# A minibinder against NADH-quinone oxidoreductase subunit NuoE

The target is NADH-quinone oxidoreductase subunit NuoE.

Target sequence: MTDHNITMSSDNRQKQKEALLNILSSYSKESRFLLPILQDIQRTFRYLPVEAMKEVATYLDVPESRVYSVATFYKAFTLSPRGRKTIRVCGGTACHLRGGAFILNTLQKELSISSGETTPDGQFTLETVNCLGACALAPVVMVNEKVYGQMTPNLIPSMIEEERNNDV

Starting binder sequence: SRRAREYRAFFRWVRRNRELYSDDFMDFLDEFQRLFENGEEGWDEDREIFEDFFYGYLLKINQ

A model of the two together, with the target as the first chain:
Amino acid sequence: MTDHNITMSSDNRQKQKEALLNILSSYSKESRFLLPILQDIQRTFRYLPVEAMKEVATYLDVPESRVYSVATFYKAFTLSPRGRKTIRVCGGTACHLRGGAFILNTLQKELSISSGETTPDGQFTLETVNCLGACALAPVVMVNEKVYGQMTPNLIPSMIEEERNNDV
Amino acid sequence: SRRAREYRAFFRWVRRNRELYSDDFMDFLDEFQRLFENGEEGWDEDREIFEDFFYGYLLKINQ
């Protein structure tokens, strides 16, 4: 039954829209609230979605360029989503020859994202890197700082499930 | 003037809390402050962006 909840989270975009409207409704439509609104969005979503910034611009009747300028000037704002954990797959020549591209393809299918993206539930960001420094263990996958060497496609679903349920 | 004293207090606040702001913001603030202290007119858009941060600062210190 819990696995069905993960599938149901595909409505995360609608839930994000509802949360955004709740944030905006707590502020009058005055441009002076631009920074506080962005701070609430960052706290709630852990980044500033492009669609959210556009809606803020419309709500306050300010140019989108002004919203982006403010968003880039404050270090606490992140404009790209990052997952709770980062999965890194080595794309270097040694790992590629040992099946790293196949591991990457399997991860993309299992997470339903492309490299560089974050899963809709916010759990995982997937990246390819040139070298992880562990070529003797290739194919290598890292989740944050944890190394999974000698990876095969059939081990990927259990790795994902274990890491989804782990802290840290 | 009163506005000028408030802006200068904000400039000091930003420098004491520099870790909150990007390097790009610090460059923007340095140029804005230079124009302000020389009595020069800045761009209207730059003034609006400065005021967004200044107002955010005022809200924070009045909590």

All structures and effects described here come from comparing computed models, and none is measured.

## Binder helices 1 and 3 and the loop at position 22

Round 1 changes the binder by E to W at position 19, Y to Q at position 55 and G to L at position 56. The starting design has no reliable placement on the target, so its contacts are unknown. In the prediction, the edits appear to be neutral. The variant is equally unplaced, and the starting design remains the parent sequence, which is replaced only when a variant improves on it.

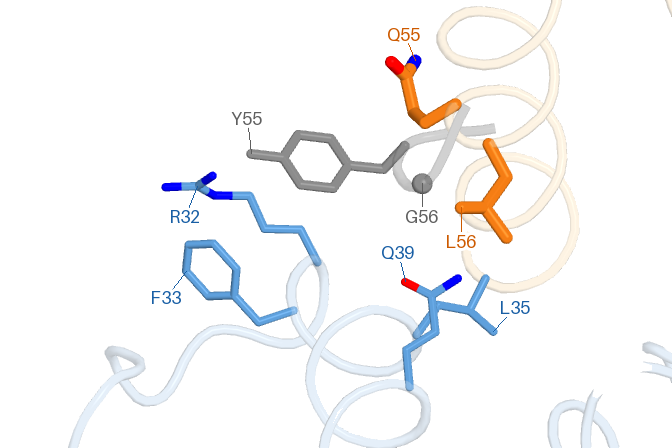
Y to Q at position 55 and G to L at position 56 are shown near target R32, F33, L35 and Q39, with old side chains gray, new ones orange and target residues blue. These views use one predicted model apiece and draw its polar contacts as dashes; some don't hold up in repeat predictions, and the text doesn't count them.

Round 2 makes S to L at position 22, in the loop, and E to A at position 45, in helix 3; neither old residue has assignable partners. Judged against the parent sequence, the variant's predicted hold is looser. Both edits remove polar groups, but no defined interface explains the loss.

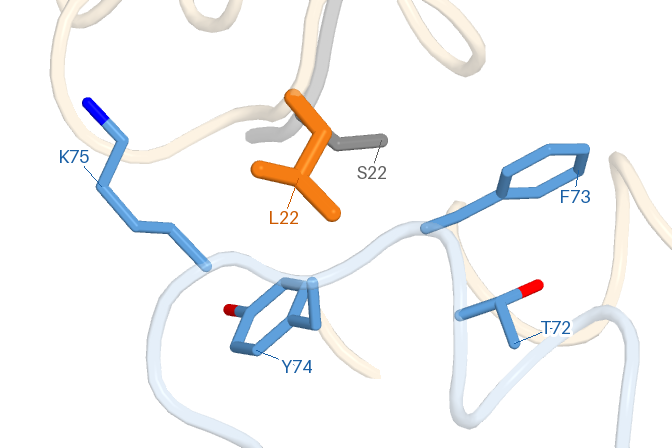
S to L at position 22 is shown with target T72, F73, Y74 and K75.

Round 3 makes I to L at position 49 and Y to D at position 55, both in helix 3 of the unplaced parent sequence. Under these edits, the interface is expected to become weaker. The model again settles on no binding mode, leaving the cause open.

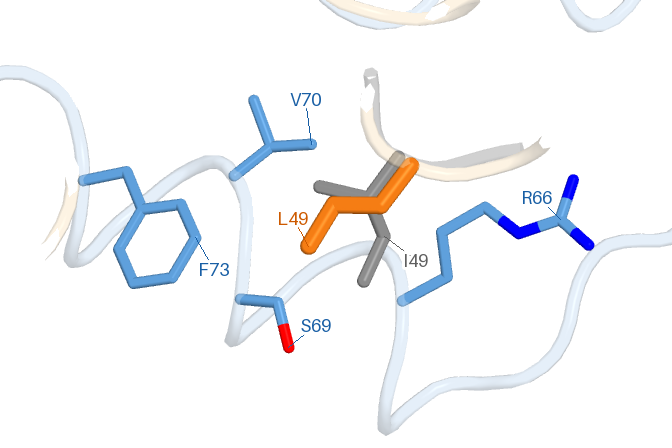
I to L at position 49 is shown with target R66, S69, V70 and F73.

Round 4 combines L to F at position 20, S to G at position 22 and E to D at position 45, all without known prior contacts. In the model, the combination appears to compromise binding. Glycine may loosen the loop, but there are no dependable contacts to support that reading.

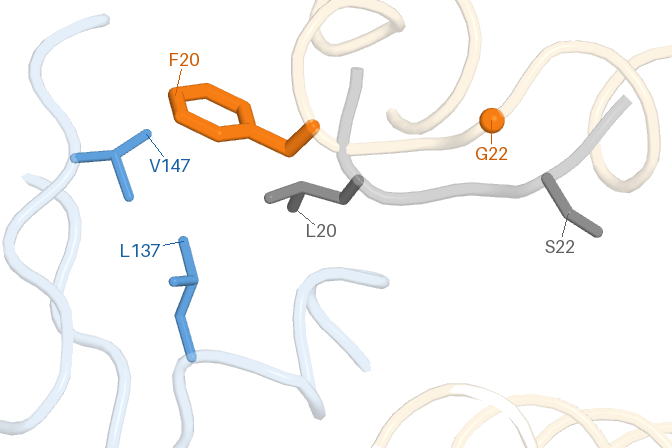
L to F at position 20 and S to G at position 22 are shown with target L137 and V147, the old binder overlaid on the new pose.

Round 5 makes E to D at position 48 and L to Y at position 59, two helix 3 sites with no established partners. Relative to the parent sequence, the modelled hold is firmer, and both edits are carried forward. The binder now has a defined position: its D48 forms a salt bridge with target R66, and its Y59 rests against target Y27, F33 and P36. The shorter acid may hold its charge more precisely, and the ring may suit an aromatic and proline surface, but neither edit is tested alone.

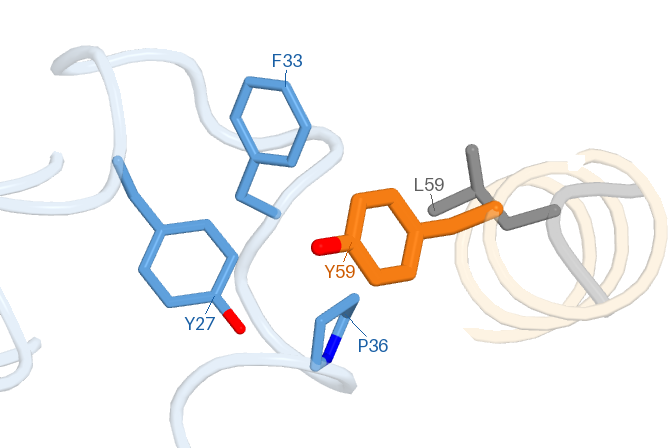
L to Y at position 59 is shown with target Y27, F33 and P36.

## The contact face of binder helix 3

Round 6 makes D to E at position 44, Y to N at position 55 and Y to L at position 59. Binder D44 has no consistent partner, while Y55 lies against target R32 and Y59 against target Y27, F33 and P36. The interface is predicted to become much weaker. The binder loses its defined placement, plausibly because smaller side chains cannot replace the broad faces of the tyrosines.

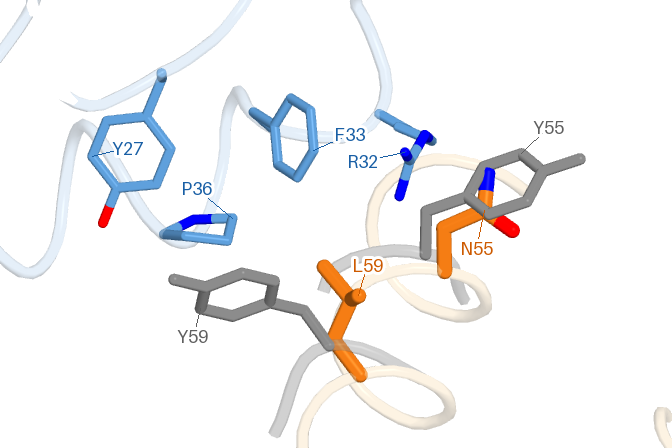
Y to L at position 59 and Y to N at position 55 are shown with target Y27, R32, F33 and P36.

Round 7 makes D to A at position 52, F to E at position 53 and G to L at position 56. Binder D52 pairs with target R66 and contacts L34 and V70; binder F53 meets target L35, V70, F73 and Y74; binder G56 grazes target R32, L35 and P36. As computed, the edits appear to compromise binding severely. No stable arrangement emerges. A lost salt bridge, a charge in a hydrophobic patch and crowding at position 56 could each contribute.

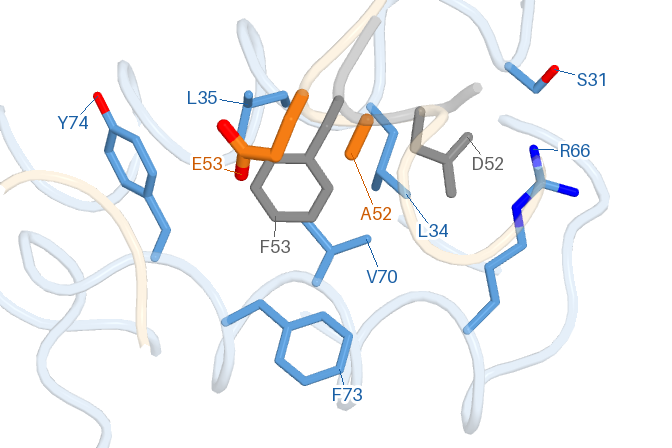
F to E at position 53 and D to A at position 52 are overlaid on the earlier pose, near target L34, L35, R66, V70, F73 and Y74.

## The binder loop and helices around target F73

Round 8 makes S to N at position 22, F to W at position 25 and K to L at position 60. Binder S22 touches target F73 and hydrogen bonds to its backbone, binder F25 leans on the same residue, and binder K60 has no lasting contact. Judged against the parent sequence, the predicted hold is much firmer, and all three edits are kept.

Binder N22 retains the main-chain bond to target F73, bonds to the backbone of target T72 and Y74, and contacts K75. Binder W25 covers target S69 and F73 and hydrogen bonds to T72, while binder L60 meets target L35 and Y74. These additions probably outweigh the lost contacts of binder D24, F53 and Y59 with target F73, Y74 and F33, respectively.

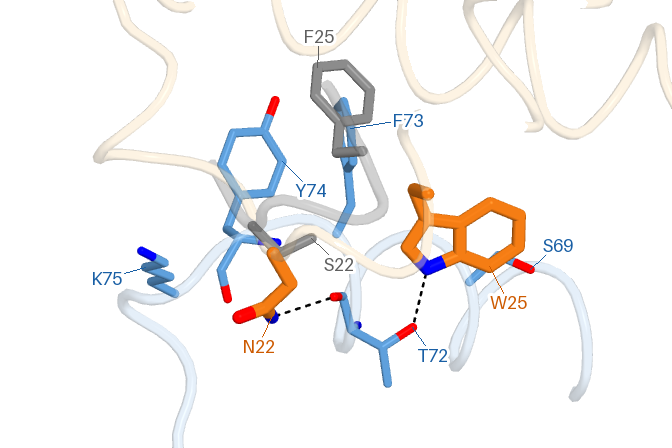
S to N at position 22 and F to W at position 25 are shown with target S69 and T72 through K75.

Round 9 makes N to F at position 22 and G to A at position 56. The asparagine bonds to the target backbone from T72 to Y74, and the glycine lightly brushes target L35 and Y74. Under this pair, the interface is expected to become far weaker. Placement becomes uncertain, perhaps because phenylalanine cannot make side-chain hydrogen bonds, or because even a methyl group crowds position 56.

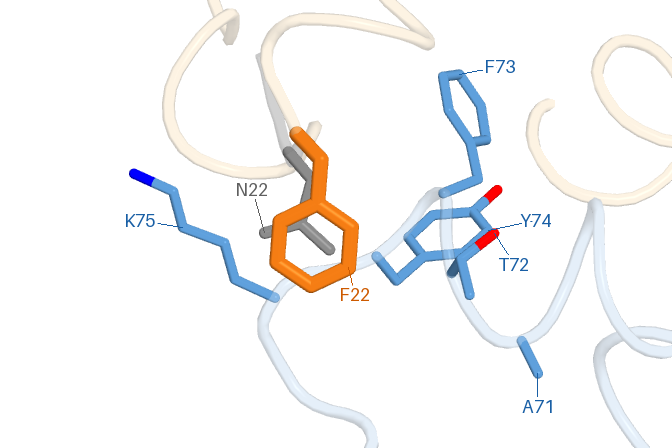
N to F at position 22 is overlaid on the earlier pose, beside target A71 through K75.

Round 10 makes L to Q at position 29, D to N at position 48 and F to L at position 53. Binder L29 touches target F73, binder D48 pairs with target R66, and binder F53 sits on target S69, V70 and F73. In the prediction, the set appears to compromise binding greatly. The new contacts cannot be assigned. Neutralizing the acid and thinning the hydrophobic cover of target F73 are both plausible causes.

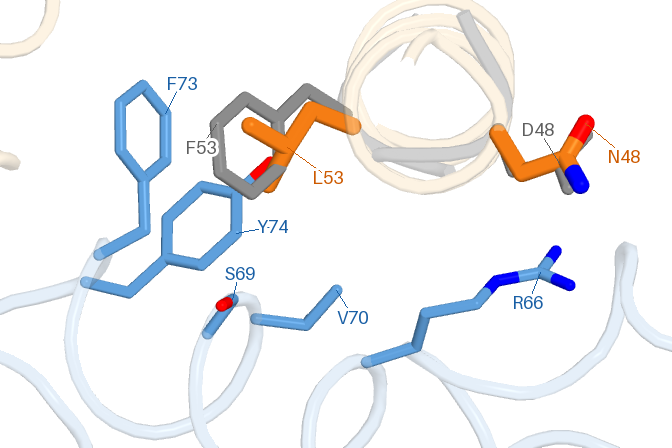
F to L at position 53 and D to N at position 48 are shown with target R66, S69, V70, F73 and Y74.

Round 11 makes E to Q at position 19, F to Q at position 53 and Y to W at position 59. Binder E19 only skims target K75, binder F53 contacts target S69, V70 and F73, and binder Y59 rests on target P36. Compared with the parent sequence, the modelled hold is far looser. No clear binding mode remains. A polar amide may suit the patch under position 53 poorly, although the larger ring at 59 could also interfere.

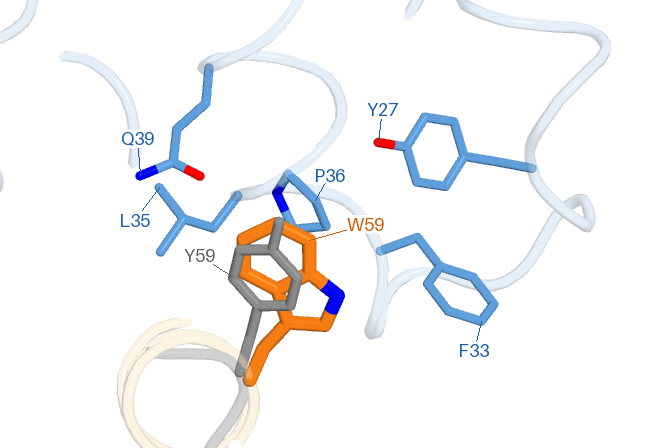
Y to W at position 59 is overlaid on the earlier pose, near target Y27, F33, L35, P36 and Q39.

Round 12 makes N to T at position 22, W to F at position 25 and E to R at position 45. Binder N22 bonds to the target backbone, binder W25 engages target S69, T72 and F73, and binder E45 has no regular partner. The interface is predicted to become much weaker. The binder is no longer reliably placed. Threonine may lack the reach of asparagine, and phenylalanine has no indole NH to offer target T72.

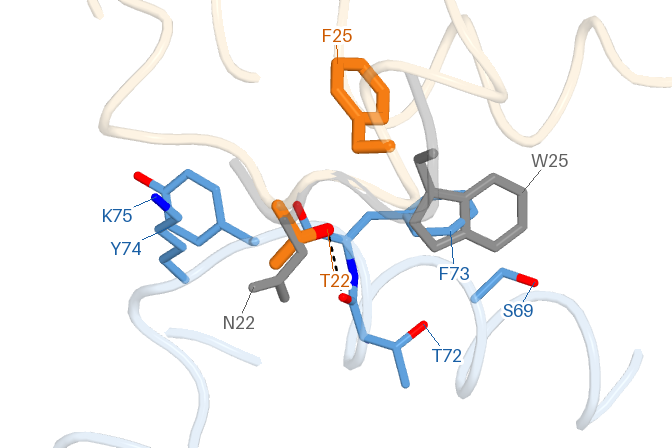
N to T at position 22 and W to F at position 25 are shown with target S69 and T72 through K75.

## The end of binder helix 1 and the loop beside target K75

Round 13 makes L to E at position 20, N to R at position 38 and W to S at position 43. Binder L20 shares a main-chain hydrogen bond with target K75, and the other two make no persistent target contact. As modelled, the edits appear to boost binding, and all three enter the parent sequence. Binder E20 keeps the same bond, while R38 and S43 remain without steady partners, so the contacts do not explain the gain.

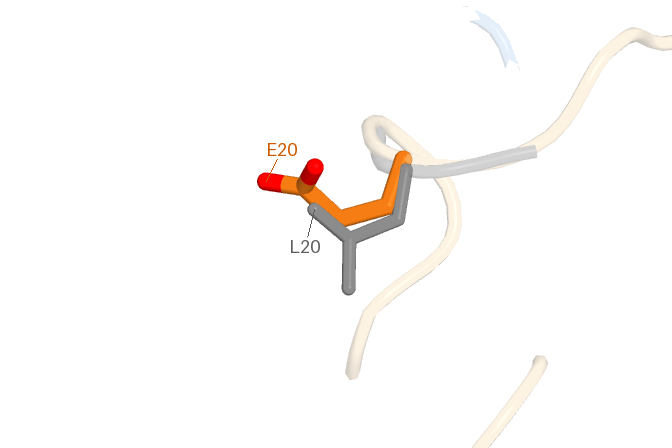
L to E at position 20 is shown, with no target residue near enough to be drawn.

Round 14 makes Y to N at position 21, N to Q at position 22 and Y to L at position 59. Binder Y21 lies against target F73 and Y74, binder N22 now bonds to the backbone of target T72 and F73, and binder Y59 touches target P36. Judged against the parent sequence, the predicted hold is much looser. The complex becomes ill-defined, possibly because aromatic surfaces are removed and the longer amide overshoots its partner.

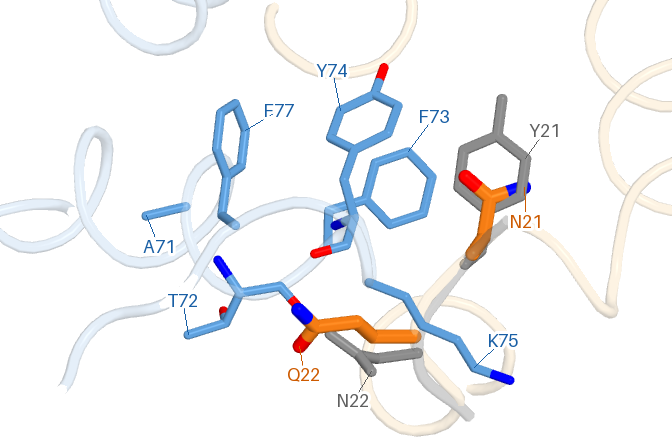
N to Q at position 22 and Y to N at position 21 are overlaid on the earlier pose, near target A71 through K75 and F77.

Round 15 makes F to T at position 10, E to R at position 19 and Q to F at position 63. Binder F10 contacts target F73, while binder E19 and Q63 just reach target K75 and Q39, respectively. Under these edits, the interface is expected to become far weaker. No trustworthy placement is found. Threonine may leave target F73 less enclosed, and arginine may repel target K75.

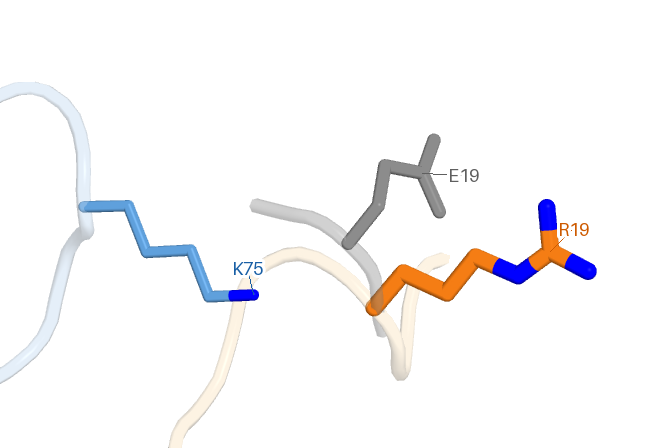
E to R at position 19 is shown with target K75.

Round 16 makes N to S at position 22, W to F at position 25 and L to K at position 60, restoring the starting residues. Binder N22 and W25 both bond to target T72 and engage F73, and binder L60 meets target L35 and Y74. In the model, the reversal appears to compromise binding severely.

Binder S22 and F25 now engage only target F73, and binder K60 scarcely reaches target Y74. Target F73 exchanges binder F10, Y21 and L29 for D24 and I49, and binder E20 gains a hydrogen bond to target Y74. Together with round 8, this suggests that the three residues act as a group to seat the binder well.

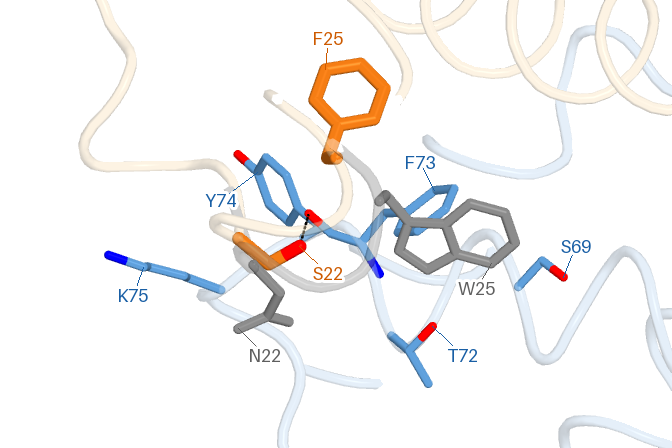
N to S at position 22 and W to F at position 25 are shown with target S69 and T72 through K75.

Round 17 makes E to Y at position 19, E to W at position 20 and G to D at position 56. Binder E19 grazes target K75, binder E20 bonds to its backbone, and binder G56 brushes target L35 and Y74. Relative to the parent sequence, the computed hold is far looser. The contacts are unresolved. Bulky rings may disturb the backbone pairing, or aspartate may fit poorly against a nonpolar surface.

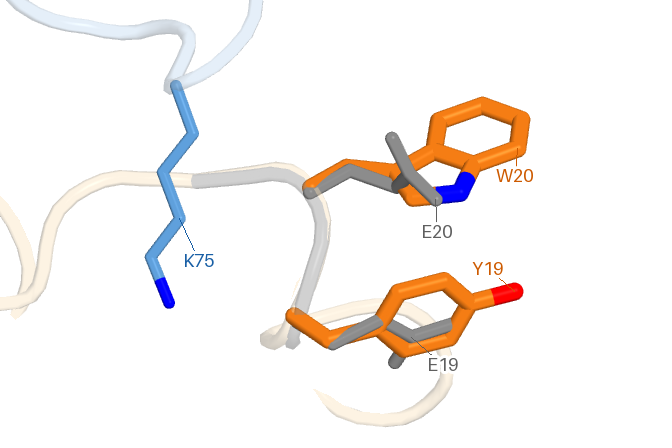
E to W at position 20 and E to Y at position 19 are overlaid on the earlier pose, beside target K75.

Round 18 makes Y to K at position 21 and N to Y at position 22. The old tyrosine rests on target F73 and Y74, and the asparagine bonds to target T72 and F73 and touches K75. The interface is predicted to become much weaker. Binder K21 finds no steady partner, and binder Y22 lies on target T72 and F73 without the hydrogen bonds. Binder E20 loses its bond to target K75, while binder W13, F53 and Y57 gain contacts with target Y74. This rearrangement seems a poor substitute for the loop's backbone pairing.

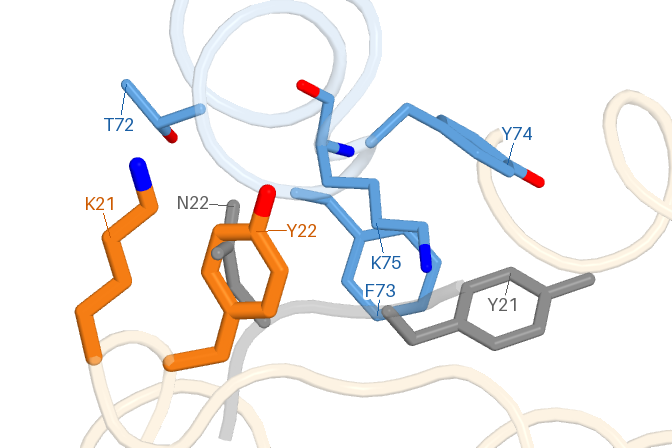
N to Y at position 22 and Y to K at position 21 are shown with target T72 through K75.

## The whole interface

The best design is the round 13 variant, which carries the edits of rounds 5, 8 and 13. It has a confidently modelled interface and is predicted to bind far better than the start.

Final binder sequence: SRRAREYRAFFRWVRRNREEYNDDWMDFLDEFQRLFERGEEGSDEDRDIFEDFFYGYLYLINQ

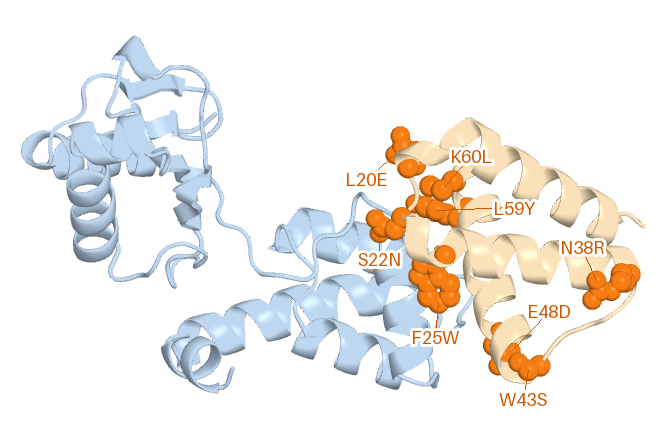
The final complex is shown with the target pale blue, the binder pale orange and the side chains that differ from the start as orange spheres.

Because every round combines edits, preferences at single positions are inferences. The predictions favor a hydrophobic, largely aromatic enclosure for target F73, built from binder F10, Y21, W25, L29 and F53. Beside it, they favor a binder backbone that pairs with target K75 and F73 through positions 20 and 22, with asparagine at 22 and tryptophan at 25 adding hydrogen bonds to target T72.

Along binder helix 3, they favor aspartates at 48 and 52 facing target R66, tyrosines at 55 and 59 against target R32 and P36, and aliphatic side chains at 49, by target S69, and at 60, by target L35 and Y74. Glycine is the safest choice at 56: every replacement in a well-placed parent sequence accompanies a large predicted loss, and the neutral result of round 1 comes from a design with no defined interface to lose.

The predictions disfavor removing the binder's aromatic rings at the interface, putting polar or charged groups in place of its hydrophobic residues around target F73, neutralizing the acids facing target R66, and exchanging binder N22, even for similar residues such as glutamine or threonine.